The target is Ribonuclease P protein component 2 from Euryarchaeota.

Target sequence: MKNLPSSLRERKRYVAFEVLSAEKISRSELINEILASASSLLGDVGANLCNLWVLNFDGKRGVLRCAHDRVSMVRAALATINRVQGVRVGIHVLGTSGTVKKITETFMIQVDHTP

Starting nanobody, numbered sequentially along the chain: QVQLVESGGGLVQAGGSLRLSCAVSGRTSSNLAVGWFRQAPGKEREFVAGISWSGRSTYVADSAKGRFTISRDNAKNSVYLQMDSLKPEDTALYYCAAGNFYDGIITRDEDDYAYWGQGTQVTVSS

Folding the sequences together gives this model.
């Protein structure tokens, strides 16, 4: 279904998030929990309409993509997560953007630890 | 920031070969996956091939499968698109693009790529 003209393609939003946890969180289990939370909150159809895709996660921060009109639902799904594989976590949204470049440069590139 | 510079384009006869290079430079917080896209006159830009950060995963679009090979040399911060058995319909402006993806992830969606080169022209004459 990628044959649609660009003017008819779904608009996207990118969401940067941070995982607050005392222990390291498995990347695959975090992704599974995010998808499970969206499905639990919205139903399988509602979750699919979010077009949710986790693009990266560096162990602390990540970026996901979703449909532009589903950001509030995705934020709600993230907010309901309090455990990943038995480890207590909190997920904080750092920001959203219509472009992946802006979200990446604002929230993900700042890892060199200089003062 | 991240800069991408394509090279290796040019004019070639049908059945010929070209090798495109994408030099990646600049500062980044993580390793970058690279995708090649092309745009022929009057057409939308389309995905051609992609390679994950480590080089362990690659995808080649159906239109180029068996004819194009993507590879990378991380010591040189470069990605290559070897194009063999070129056809006139391969004529296009070729772009490399980079994204901050999990290793093993290659997306065909141009919107997911944060960094873009200026493009190199490939013209295949009959």

Every structure and binding outcome here comes from prediction, and none has been measured.

What does A114E do in the binder's CDR3? The variant is expected to be a weaker binder. In the parent sequence, A114 rests against V100 and K101 on a target helix, whereas the glutamate variant cannot be placed with confidence. Despite the nearby lysine, the spot may be too tight for a long, charged side chain.

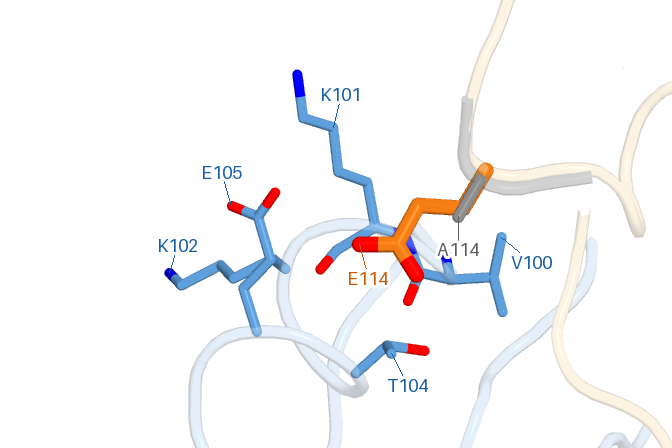
A114E overlaid on the parent pose near target V100, K101 and E105, with the old side chain gray, the new one orange and target residues blue. Only one of the repeated predictions is pictured each time, with dashes for its possible hydrogen bonds; some don't hold up in repeat predictions, and the text doesn't count them.

How does S29F+D112I, spanning CDR1 and CDR3, fare? The modelled interface deteriorates, leaving no reliable pose. Binder S29 has no lasting target contact, but binder D112 hydrogen-bonds to target Y14 and forms a salt bridge with target R65, both on strands. Isoleucine can make neither bond, a plausible cause, although the two mutations are not separated.

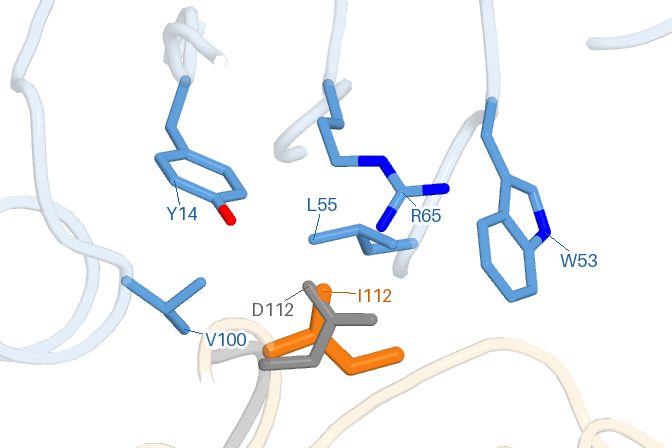
D112I with target Y14, W53, L55 and R65.

What about D112G on its own? It is predicted to be deleterious, and the binding mode becomes uncertain. Glycine removes the carboxylate that engages target Y14 and R65, and it may also loosen the loop.

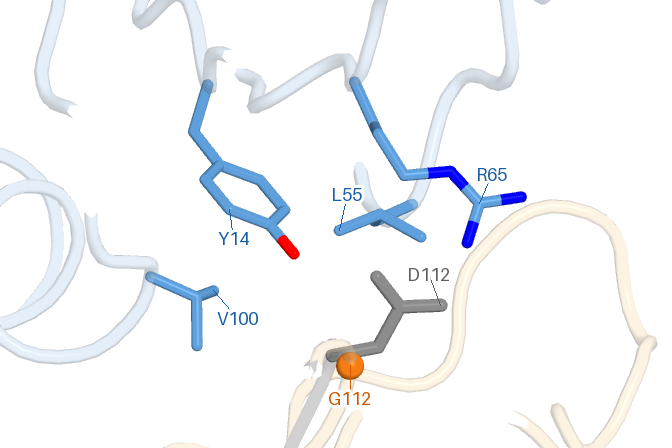
D112G overlaid on the parent pose beside target Y14, L55 and R65.

What follows from the CDR3 pair F101M+A114Y? Predicted binding weakens, and no dependable pose emerges. Binder F101 only grazes target L55 and N56, while A114 lies against the target helix. A tyrosine could crowd that helix, but the methionine may share the blame.

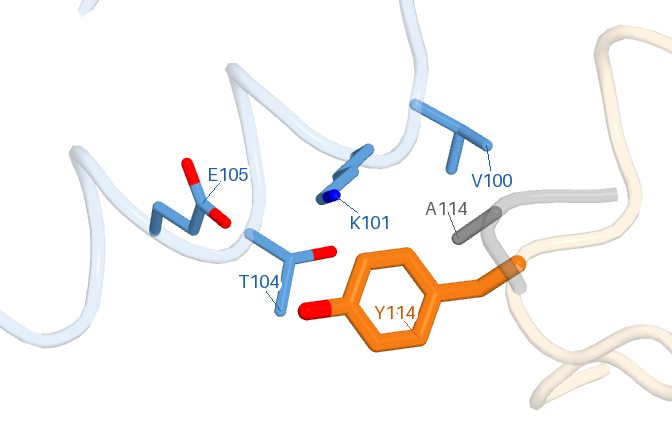
A114Y with target V100, K101, T104 and E105.

How does the binder respond to D109G, also in CDR3? The modelled interface deteriorates. Binder D109 forms salt bridges with target K12 and R65, and without it the complex is not confidently placed. This basic patch appears to need an acidic partner.

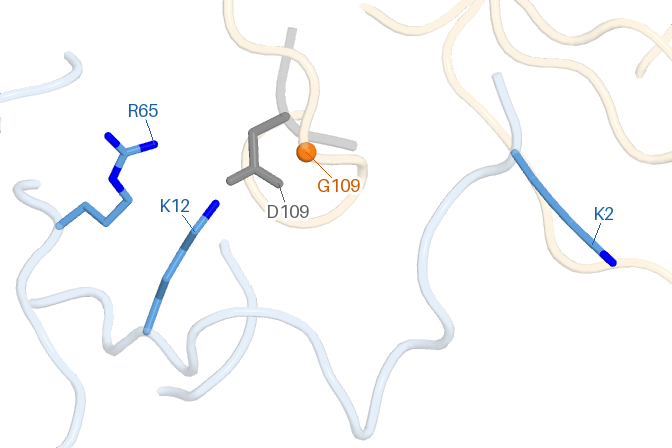
D109G with target K2, K12 and R65.

And when the variant is D109G+D112Y? It is expected to be a much weaker binder, with no trustworthy pose. Both aspartates that pair with target R65 are gone. The drop exceeds that of D109G alone, suggesting that the tyrosine substitution adds a cost of its own.

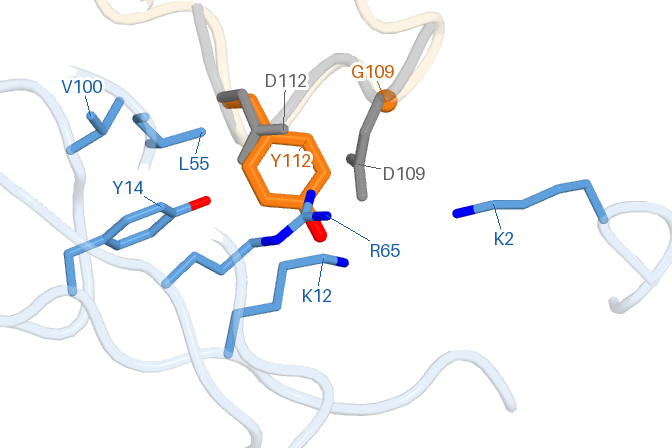
D109G+D112Y overlaid on the parent pose near target K12, Y14 and R65.

What is the effect of D112E? It is predicted to be deleterious, and the pose is left unresolved. Glutamate keeps the charge but adds a methylene group, so the bonds to target Y14 and R65 probably depend on reach as well as charge.

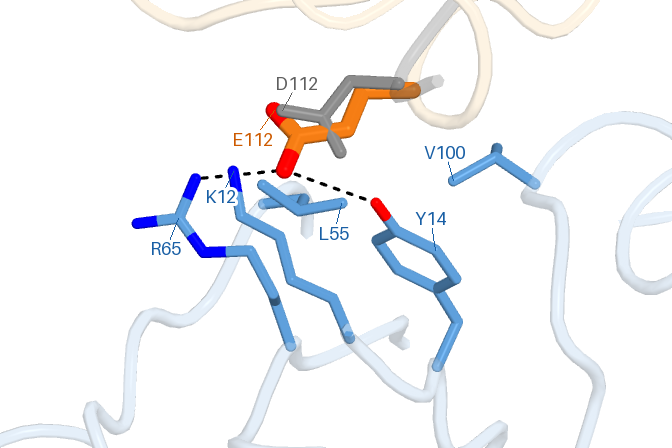
D112E with target K12, Y14, L55 and R65.

Where does the CDR3 mutation Y102R lead? The variant is expected to be a weaker binder and has no well-defined pose. Binder Y102 leans on target R27, and its backbone hydrogen-bonds to that of target L55. Arginine could keep the backbone bond, but it would presumably set one positive charge against another.

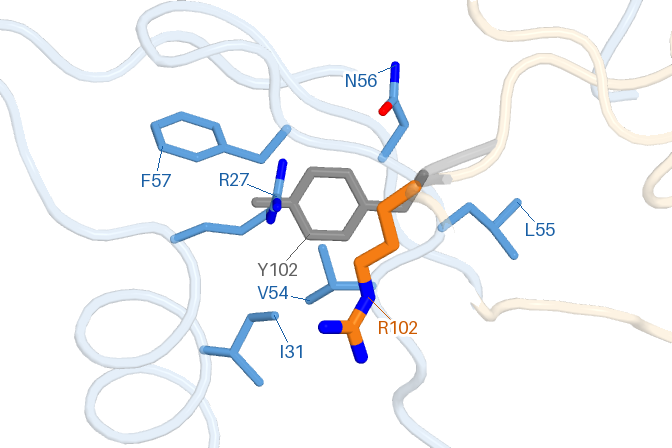
Y102R with target R27, I31, L55 and N56.

How does D112S compare with the parent sequence? The modelled interface deteriorates sharply, and no convincing pose remains. Serine is small and polar but cannot form the salt bridge with target R65. The contacts do not explain why it fares worse than glycine.

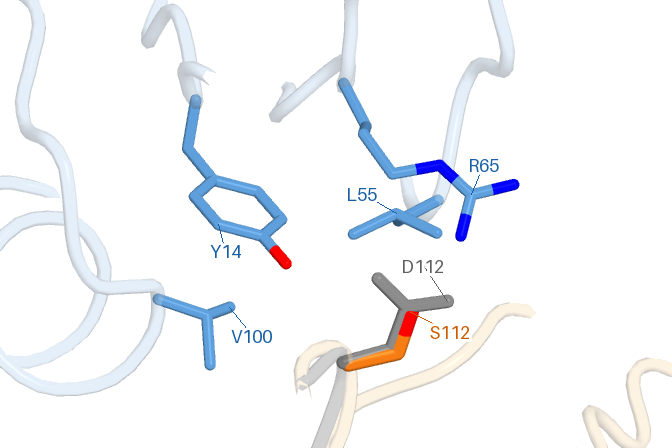
D112S overlaid on the parent pose beside target Y14, L55 and R65.

What does N100F do in CDR3? It is predicted to be highly beneficial. Binder N100 offers only a backbone hydrogen bond to target N56, whereas the phenylalanine settles against target T104 and I109, at a helix and the loop after it. Binder Y115 also gains a hydrogen bond to target E105. The ring likely buries nonpolar surface that asparagine leaves unused. This variant becomes the parent sequence.

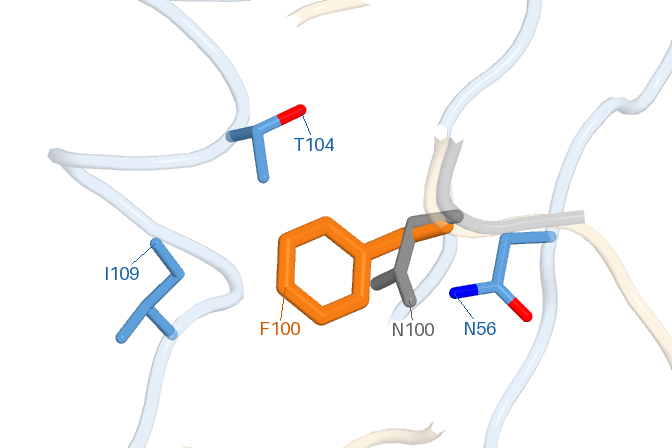
N100F with target N56, T104 and I109.

What comes of N31R+T107S, in CDR1 and CDR3? The modelled interface improves. Binder position 31 makes no steady target contact with either side chain. At binder position 107, threonine just brushes target R65, while serine sits against target W53 on a strand. This variant alone cannot apportion the credit, and both mutations join the parent sequence.

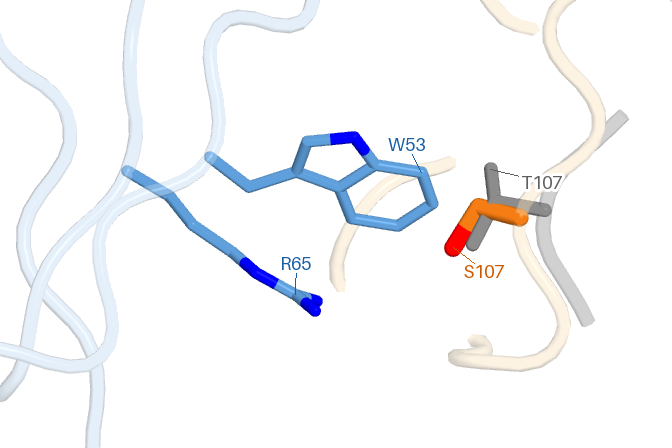
T107S with target W53 and R65.

What happens with the reversion S107T? Binding is expected to weaken. Both side chains touch target W53, but with threonine, binder F101 loses its contact with target L55. Because binder R31 is still present, the comparison shows that serine itself helps, perhaps because threonine's extra methyl group disturbs the loop's fit. S107 stays.

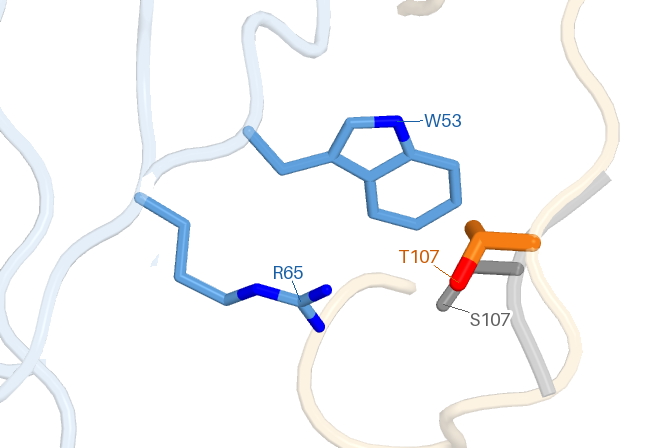
S107T with target W53 and R65.

Does D111S, in CDR3, change the picture? It is predicted to be about neutral. Binder D111 has a salt bridge with target K12 and a backbone hydrogen bond to target Y14. Serine gives up the salt bridge, keeps the backbone bond and adds another hydrogen bond to Y14, which may offset the loss. The parent sequence retains D111.

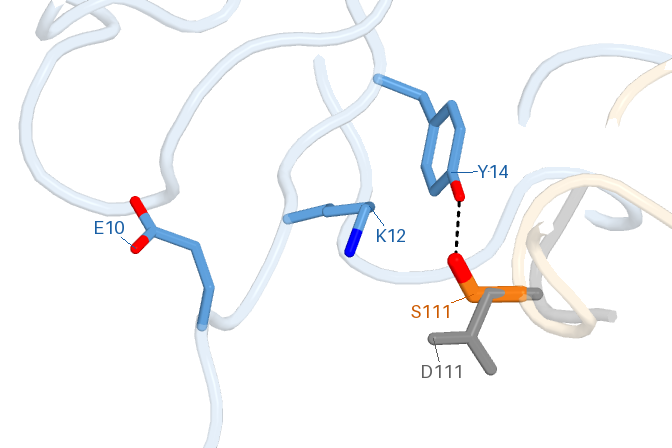
D111S with target E10, K12 and Y14.

How does D112E behave in the current parent sequence? It is expected to be a much weaker binder. The glutamate keeps the bonds to target Y14 and R65 and even adds a salt bridge with target K12, but the pose shifts. Binder F100 leaves target T104 and I109, and binder Y102 loses its backbone pairing with target L55. New contacts, including a hydrogen bond from Y102 to target R27, apparently do not compensate. The longer side chain seems to satisfy its partners by displacing the rest of the loop.

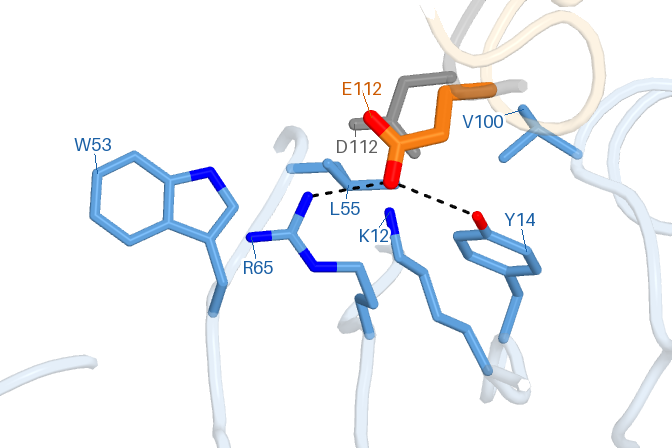
D112E with target K12, Y14, W53, L55 and R65.

What is the result of D112S+A114Q? The pair is predicted to be strongly deleterious, and the binder's placement becomes unreliable. Serine removes the charge facing target R65, and glutamine adds bulk where alanine meets target K101. D112S alone was very costly in the starting design, so the glutamine's share is unknown.

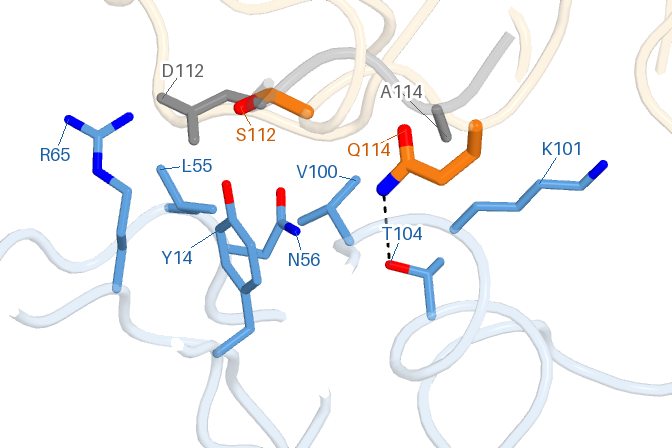
D112S+A114Q with target Y14, R65, V100 and K101.

What does F100Q do? The modelled interface deteriorates markedly. Both residues make a backbone hydrogen bond to target N56 here, but glutamine loses the contacts with target T104 and I109. Binder Y115 also lets go of target K101 and E105. Two amides have now fared far worse than phenylalanine, which points to the nonpolar ring as the useful feature.

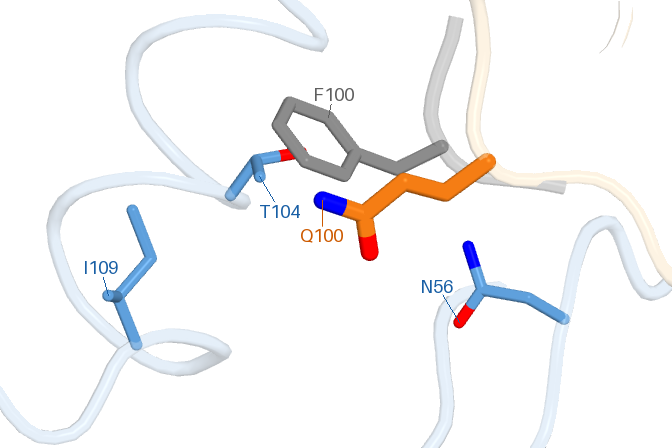
F100Q with target N56, T104 and I109.

How does I105E, in CDR3, turn out? The variant is expected to be a stronger binder. Binder I105 touches target W53, whereas the glutamate lies along target R27 and forms a salt bridge with it. Binder F101 and D112 now reach W53. Binder Y102 loses packing against target I31, L55 and N56 but gains a backbone hydrogen bond to N56. The new charge pair likely drives the gain, with neighbors covering the tryptophan. This variant becomes the parent sequence.

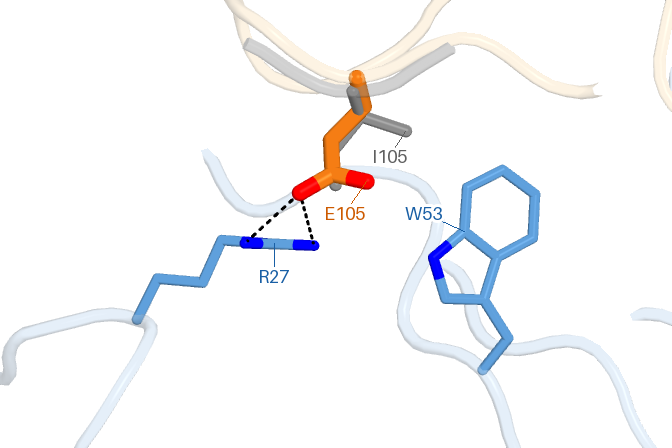
I105E with target R27 and W53.

What about F101L+E110R, both in CDR3? The modelled interface deteriorates. Leucine keeps binder F101's contact with target L55 but not with W53. Binder E110 has no steady partner, while the arginine brings a positive charge close to R9 in a target loop. Binder D112 gains contact with target L55, and binder Y102 loses its backbone bond to target N56. Lost aromatic packing, repulsion or both could be responsible, and neither mutation is kept.

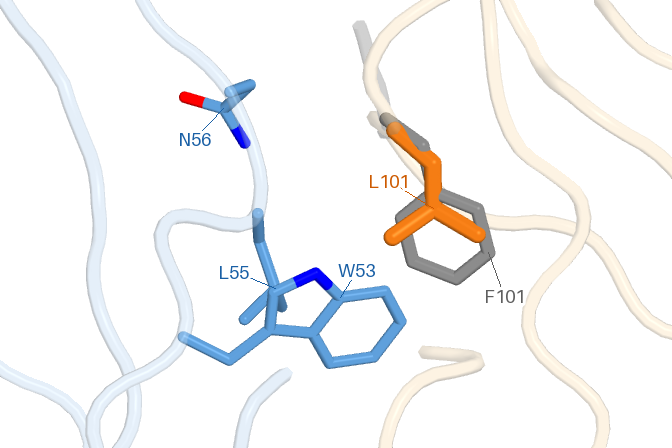
F101L with target W53, L55 and N56.

The best design overall carries N31R+N100F+I105E+T107S. It has a confidently modelled interface and is expected to be a much stronger binder than the starting nanobody.

Its sequence is: QVQLVESGGGLVQAGGSLRLSCAVSGRTSSRLAVGWFRQAPGKEREFVAGISWSGRSTYVADSAKGRFTISRDNAKNSVYLQMDSLKPEDTALYYCAAGFFYDGEISRDEDDYAYWGQGTQVTVSS

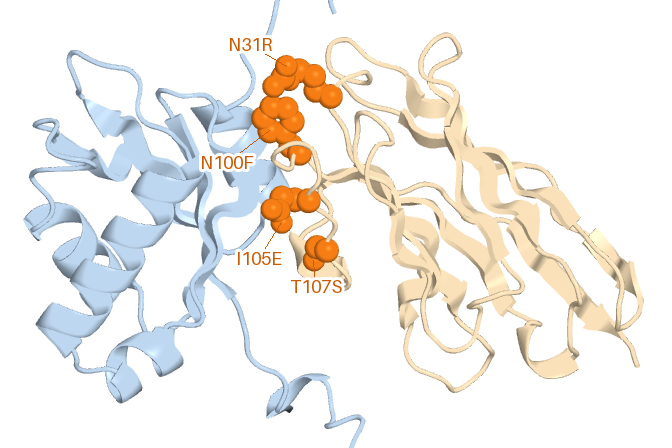
The final complex, with the target pale blue, the binder pale orange and the side chains that differ from the start as orange spheres.

What, then, does this target want from a binder? The predictions favor a CDR3 that pairs acids with the target's basic residues and covers its nonpolar patches with aromatic rings. Binder position 112 calls for aspartate, facing target Y14 and R65, since even glutamate is disfavored. Binder D109 pairs with target K12 and E105 with target R27, while position 111 tolerates serine as well as aspartate.

Among the rings, the clearest preference is for phenylalanine at binder position 100, against target T104, M108 and I109. Binder F101 covers target W53 and L55, Y102 meets target R27 while its backbone bonds to L55 and N56, and Y115 engages target K101 and E105. Small side chains are favored at binder positions 107 (serine) and 114 (alanine). CDR1 adds contacts not probed by mutation, with binder R27 bridging to target D112 and binder T28 touching target I109.

The predictions argue against replacing binder D112, stripping the side chain from binder D109, or putting an amide at binder position 100. They also disfavor arginine at binder position 102 and, less certainly, arginine at 110 or added bulk at 114.